The target is an oxidoreductase molybdopterin-binding domain-containing protein from Pseudomonas.

Target sequence: MSLQRHFWAMMAIVMLPALALAGGDAYPVDRPALILHLSDDQTVQLTLQDLAKLPKRSLTVQDSPNSAPIVWTGVDAEALFNSLNVQLPPFKRLRLEALNLYSALLPRSDIEKFHPIIAYSRDGQSVPVHESGPLFWIYPFDDYPELRTQIYYSRAVWQLSDIYFE

Starting minibinder: MSEFERRARAVLAEFRRAIASNTISSFRRYQTLLGLFQAAARGISPRERLEELAALQGETPEELFRSLREDDPELAQIADEFERLLDEER

Structure prediction before any mutation:
């Protein structure tokens, strides 16, 4: 059985460019990392280099009480959206999608109330795909106690790859 | 509702209870299992999806589930149940 599954994985030869990411390699900074879907026919693709050009914002977050804090650095989501040279469509919510195919919905008000970031750095280092990177949608959990619920943990999307304006 | 859907919902509900510890990182692997369930609920083969995700991460499906168990021991039994459920769908 494992040999048959290895053959299927090897038959995904189209994954050869992604083999540079296997084994913990850093996500290439000039490869598209985030796709914004403004409409059915309009997307914006952003690399880690593109995101790093925007003003940085860091969140210091304890994973749990008494854990060592983690410093997440990235771009404020609202600042990213305001930086685009195109007008955003009207939207009531975002649908976030991950490389692992997980999807979550969040209301527009989360952006305005909590100012989540799209993090590309964990304690000063990039996050490889096998560690659920390269991007992480994270809220300022230490600033707002109401965020420490399963609702907001579900909206904090690991391996973030796509944002749909709905 | 299919038997797969009913059992998958039960496993995910148990998973949700197990991660009530309020840790941000505990949702890292939970989202992987939810992604597979969400794909299956839309008629996408969860086994094929699991194989694609594992390959993207440079591992086999067996290695992915082993890693899940090691990353979060509280979820090891639930990971076993989910892996078995995917195998039974074949």

All structures and binding effects here are computed estimates that only experiments could confirm.

Does Q31L+R49M+D87V retain, exceed or fall short of the starting design's binding?

It is predicted to fall far short, with no reliable placement on the target. Binder Q31, in helix 2, originally rests against target Y102 and hydrogen-bonds to the backbone of Y153, A156 and W158, bonds a leucine side chain cannot make. That may be the cause, though binder R49 also touched target L101. Binder D87 had no lasting contact.

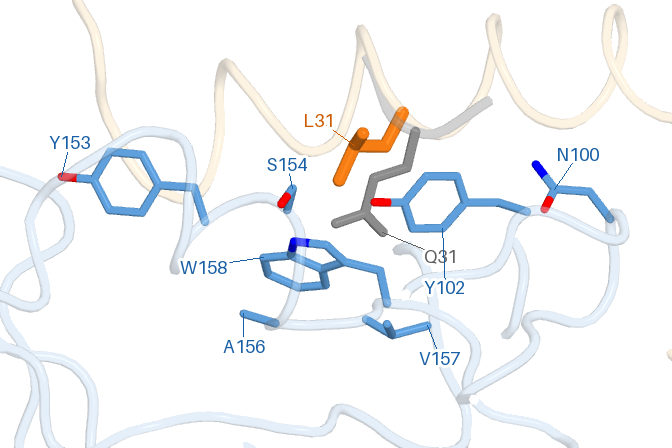
Q31L near target Y102, Y153, A156 and W158, with the old side chain gray, the new one orange and target residues blue. Only one of the repeated predictions is pictured each time, with dashes for its possible hydrogen bonds; only those that persist from model to model count as bonds in the text.

Does Q31N+L56V still hold onto the target as well as before?

No, it is predicted to hold on less well. Binder N31 keeps the contact with target Y102 but loses the backbone hydrogen bonds, suggesting that the shorter amide cannot reach. Binder position 56, in helix 3, only grazes the target with either residue.

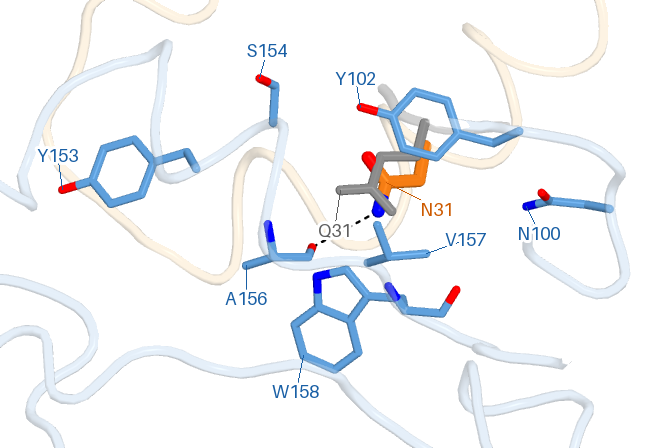
Q31N beside target Y102, Y153, A156 and W158.

What does R28Y+Q31L do to affinity?

It sharply reduces predicted affinity, and no convincing complex forms. Binder R28, in helix 2, had hydrogen-bonded to target S132 and the H130 backbone while lying against E131 and W158. This step replaces both it and the Q31 amide, so the blame cannot be divided.

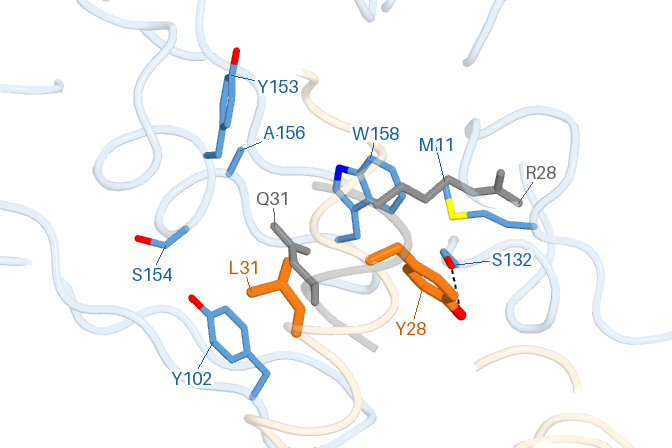
R28Y+Q31L with target Y102, S132, Y153 and W158.

Is there any binding benefit from L53V+Q57M+R90Q?

Neither benefit nor harm is predicted. In binder helix 3, valine preserves the contact with target N100, while methionine gives up glutamine's hydrogen bond to target Q159. Binder position 90 stays out of the interface. The starting design remains the incumbent, the best so far.

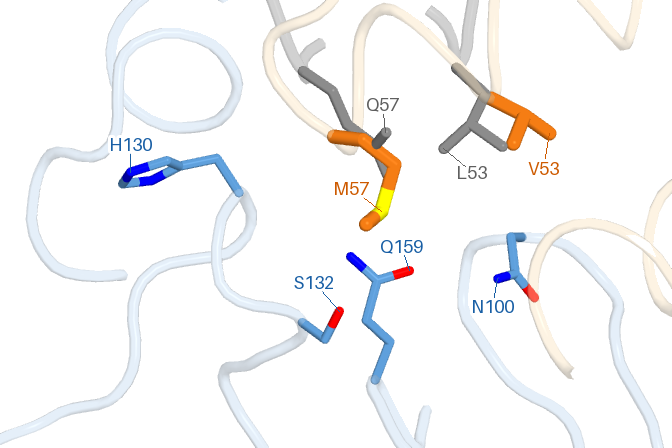
Q57M+L53V near target N100, H130 and Q159, with the old binder overlaid on the new placement.

Does N22M+Q31M match, beat or trail the incumbent?

It trails in predicted binding. Binder M22, in a loop, touches target Q150 and Y153, but its backbone no longer bonds to Y153. Binder M31 lies against target Y102 and W158 without glutamine's hydrogen bonds. Nonpolar contact seems a poor substitute for these polar links.

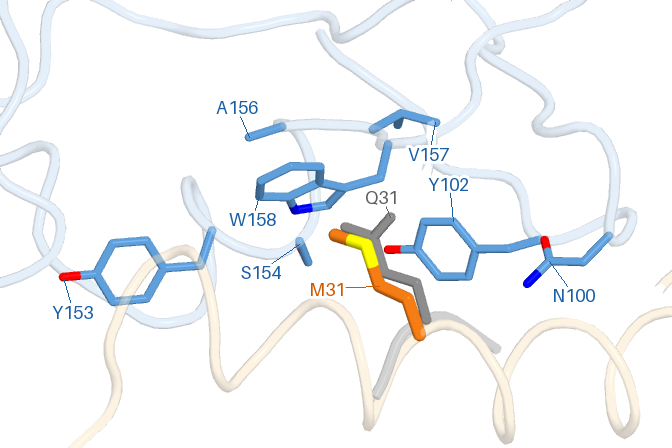
Q31M among target Y102, Y153, A156 and W158.

Is the hold on the target as good with R47Q+L53M?

No, the modelled hold is weaker. Binder position 47 has no stable contact either way, and M53 meets target N100 as leucine did. Nearby, binder Q57 loses its contact with target H130 and its hydrogen bond to Q159, so the longer methionine may disturb how helix 3 sits.

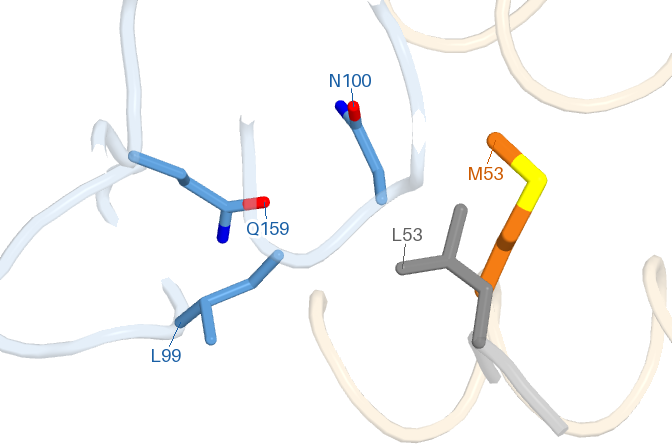
L53M beside target L99, N100 and Q159.

How does I19Q+T23P+R49A affect affinity?

It raises predicted affinity, and all three mutations enter the incumbent. Binder P23 keeps threonine's contacts with target D63 and S64, and may stiffen the loop leading into helix 2. Binder Q19 stays peripheral. A49 largely withdraws from target L101, which now meets binder A39 and forms a backbone hydrogen bond with binder R42. A few contacts disappear elsewhere, and no single mutation can claim the gain.

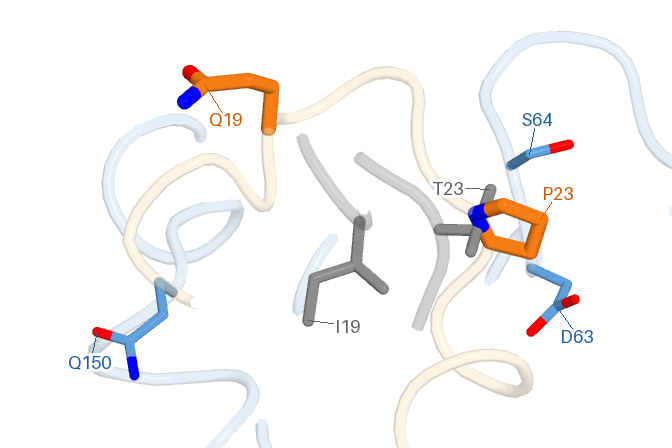
T23P+I19Q near target D63, S64 and Q150.

Does binding gain anything from N22K+L56I?

No gain or loss is predicted, so the incumbent stays. Binder position 22 only brushes target D63 and Y153 in either form. Binder I56 keeps target L99 but lets go of N100 and V129. New contacts, including a hydrogen bond from binder T32 to target N100, may compensate.

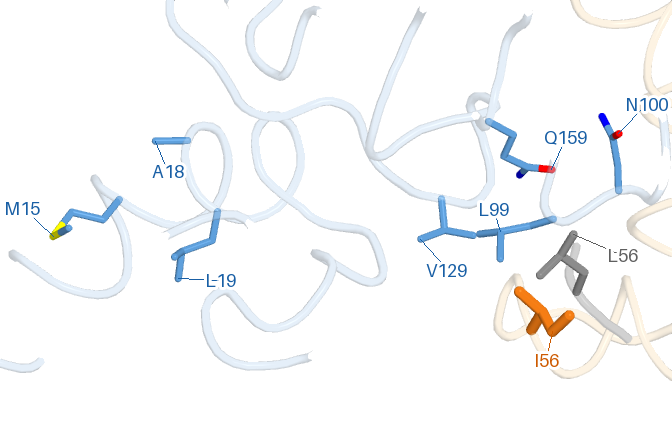
L56I with target L99, N100 and V129.

Does R28P+R42P keep, improve or weaken binding?

It greatly weakens predicted binding. Binder position 28 loses its hydrogen bond to target S132, and position 42 its bond to the target L101 backbone. Both lie in helix 2, which prolines probably distort, since they lack the backbone NH a helix uses. The binder shifts, and its I24 loses a backbone-to-backbone bond with target D63.

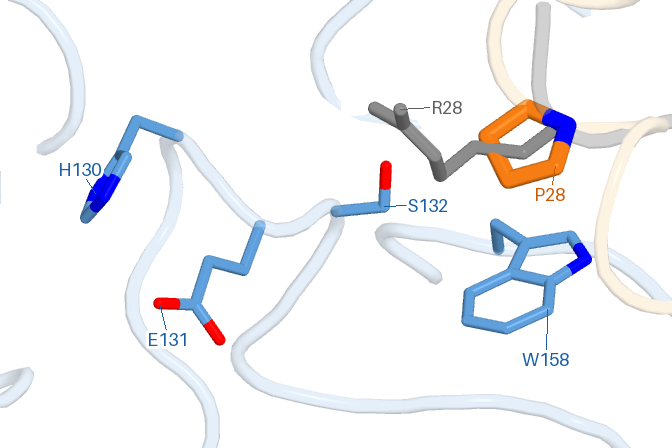
R28P near target H130, E131, S132 and W158.

Does the binder hold on equally well with P23Y+Q31L+G35M?

No, its predicted hold is far weaker, with no dependable bound arrangement. The binder again lacks its Q31 amide. Tyrosine also adds bulk where proline met target D63 and S64, and methionine may crowd the place where glycine skimmed target N100, L101 and Y102.

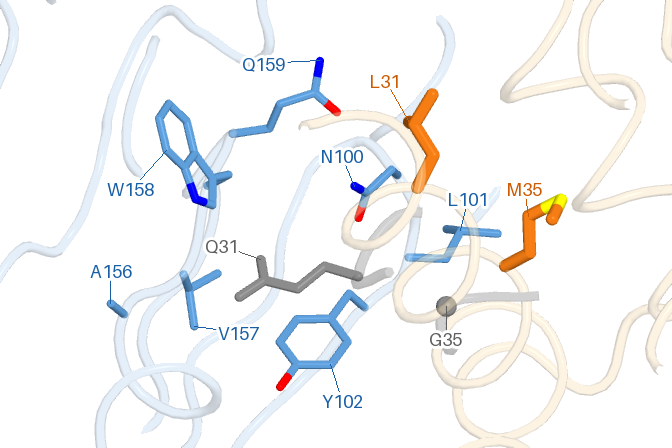
Q31L+G35M near target N100, L101, Y102 and W158, with the variant overlaid on the earlier design's placement.

What happens to affinity with R16L+A55E+Q57P?

Computed affinity drops. Binder position 16 still only grazes target Q150, and position 55 has no steady partner. Binder P57 touches target V129 but may strain helix 3. The binder moves, losing the backbone pairing of its I24 with target D63 and the bond from its Q31 to target Y153.

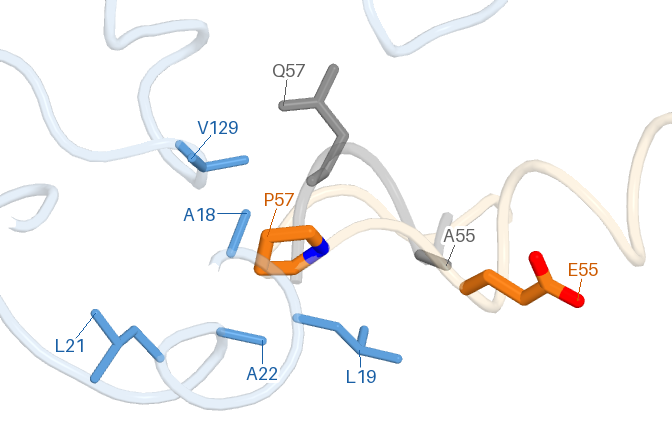
Q57P+A55E near target A18, L21 and V129, with the old binder overlaid on the new placement.

Any advantage in binding from R16Q+L53V?

Yes, a predicted benefit, and both mutations are carried forward. Binder V53 touches target L101 as well as N100, while binder Q16, in helix 1, remains marginal at target Q150. Compact, branched valine may fit this target loop better. However, L53V also appeared in an earlier neutral step, so its value may depend on the surrounding sequence.

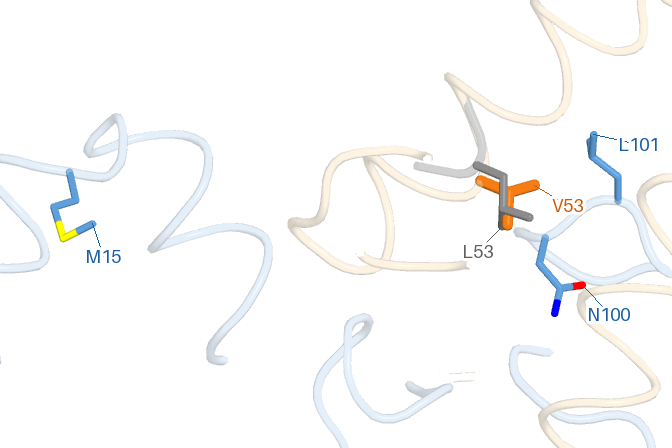
L53V beside target M15, N100 and L101.

Does L56A+Q57M retain, exceed or fall short of the incumbent's binding?

It is predicted to retain it, and is not adopted. Binder A56 gives up target N100 and V129 but keeps L99 and bonds through its backbone to Q159. Binder M57 settles against target H130 and S132, perhaps offsetting the lost leucine contacts.

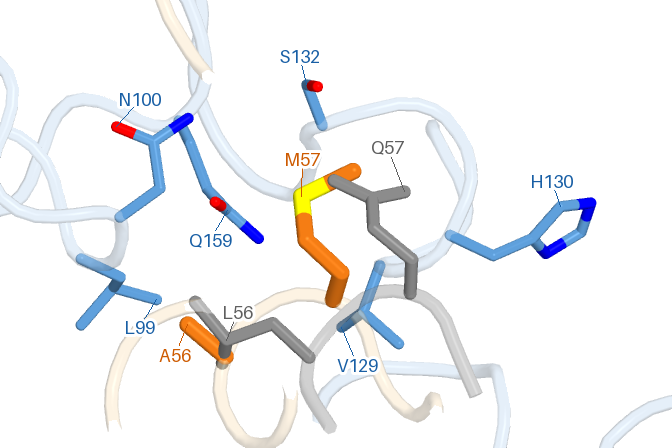
L56A+Q57M among target L99, V129, H130, S132 and Q159.

Does A39Q+Q57M still grip the target as well?

Yes, about as well in the prediction, and the incumbent stands. Binder Q39 keeps alanine's contact with target L101 and adds a hydrogen bond to its backbone, while binder M57 leans on target H130. The new bond may only repay the cost of taking an amide out of water.

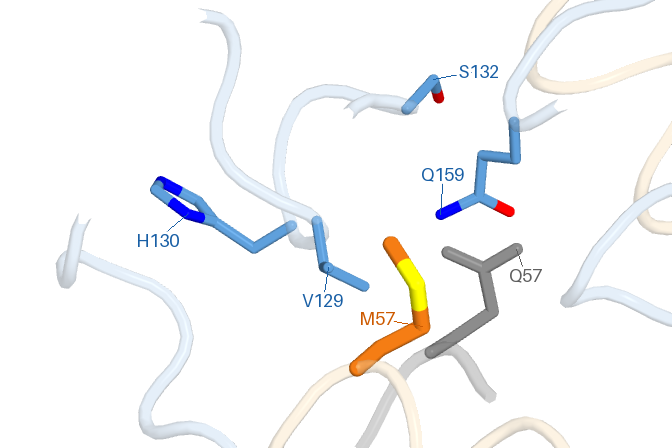
Q57M near target V129, H130, S132 and Q159.

What is the effect of A20G+I24L on affinity?

Predicted affinity rises, making this the incumbent. Binder L24, at the start of helix 2, keeps the backbone hydrogen bonds to target D63 and the contacts with F141 and Y153. Binder G20 has no lasting contact but may let its loop adjust. The binder resettles, bringing its F15 against target Q150 and Y153 and its Q16 against target I151, although its Q31 loses the bonds to target Y153 and A156. Closer engagement of helix 1 plausibly explains the pair's gain.

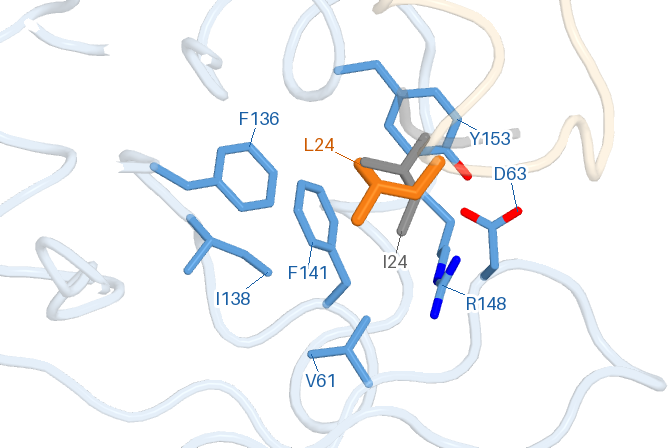
I24L among target D63, F136, F141 and Y153.

Does binding benefit from S21F+G35M+L36N?

No, the combination is a large predicted liability, leaving no trustworthy complex. Binder S21 had only brushed target P65, and binder L36 had no steady partner. G35M again puts bulk close to target N100, L101 and Y102. Crowding is plausible, but neither step containing it isolates it.

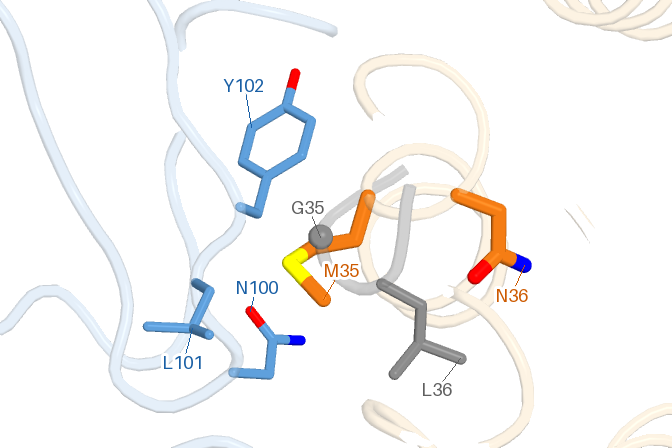
G35M+L36N beside target N100, L101 and Y102.

Does S45D+E52K+L56D equal, surpass or lag behind the incumbent?

It lags far behind in predicted binding. Binder D45 stays clear of the target, and K52 gains contact with target L101 and a hydrogen bond to the L99 backbone. Binder D56, however, loses leucine's close fit against target L99, N100 and V129, a largely nonpolar patch that probably disfavors a charge. Binder helix 1 also loses contacts with target Q150, I151 and Y153.

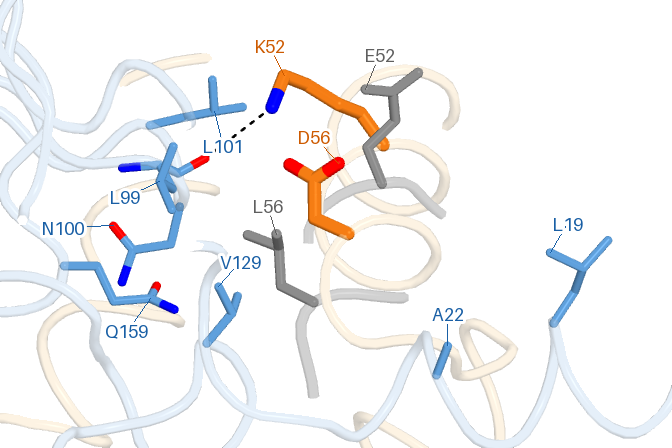
L56D+E52K near target L99, N100, L101 and V129.

Does F15Y+P23I+V53F hold onto the target as firmly as before?

No, it is expected to hold much less firmly. Binder Y15 loses phenylalanine's contacts with target Q150 and Y153, and binder I23 keeps target S64 but not D63. Binder F53 still meets target N100 and L101. The whole binder shifts, its Q16 leaving target I151 and S154 and its L24 losing a backbone bond to target D63. Any of these larger side chains could be responsible.

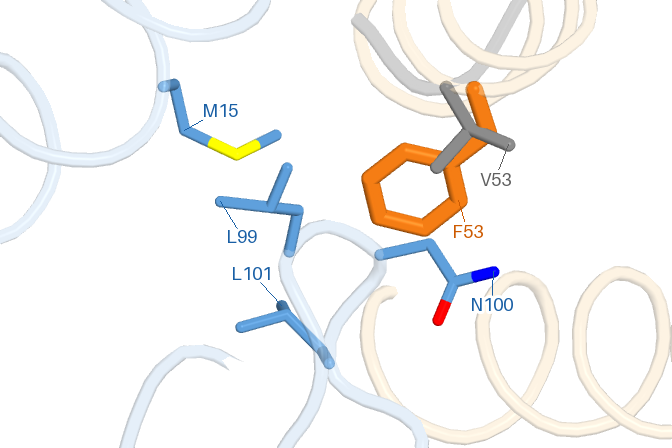
V53F beside target L99, N100 and L101.

Which design comes out best overall?

It is the one carrying R16Q+I19Q+A20G+T23P+I24L+R49A+L53V, which is predicted to bind far better than the start and has a confidently modelled interface.

Final sequence: MSEFERRARAVLAEFQRAQGSNPLSSFRRYQTLLGLFQAAARGISPREALEEVAALQGETPEELFRSLREDDPELAQIADEFERLLDEER

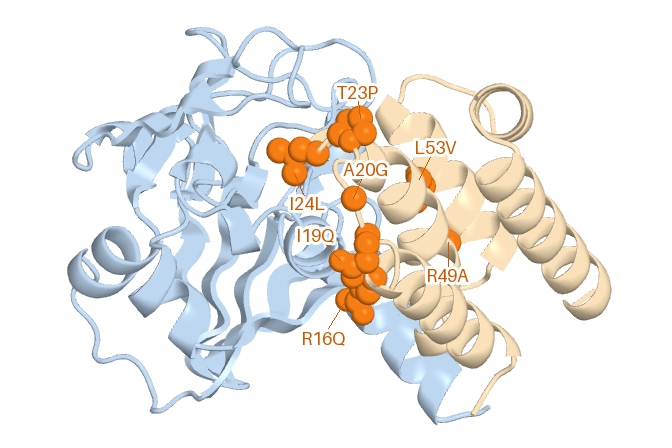
The final complex, with the target pale blue, the binder pale orange and side chains that differ from the start as orange spheres.

What does this target want from a binder?

The predictions favor an interface built around binder helix 2. Glutamine at 31 hydrogen-bonds to target N100 and the W158 backbone, and every variant replacing it fares worse, though always alongside other mutations. Binder L24 and S25 anchor to target D63 by hydrogen bonds, with proline suiting position 23 just before them. The binder's nonpolar L24, F27 and L34 together cover target F141, Y153 and Y102. Its R28 lies against target S132 and W158, while its long polar Q38 and R42 reach the target backbone at S103 and L101.

On the flanks, the predictions favor binder F15 and Q16 against the target helix spanning Q150 to S154, and modest nonpolar side chains, V53 and L56, against target L99 to L101 and V129. Isoleucine or alanine appears tolerated at binder position 56, and methionine at 57.

The predictions disfavor designs that remove the binder's Q31, put proline within helix 2 or 3, add bulk at 35 or 53, or place aspartate at 56. Because the mutations come in groups, each of these preferences remains an inference.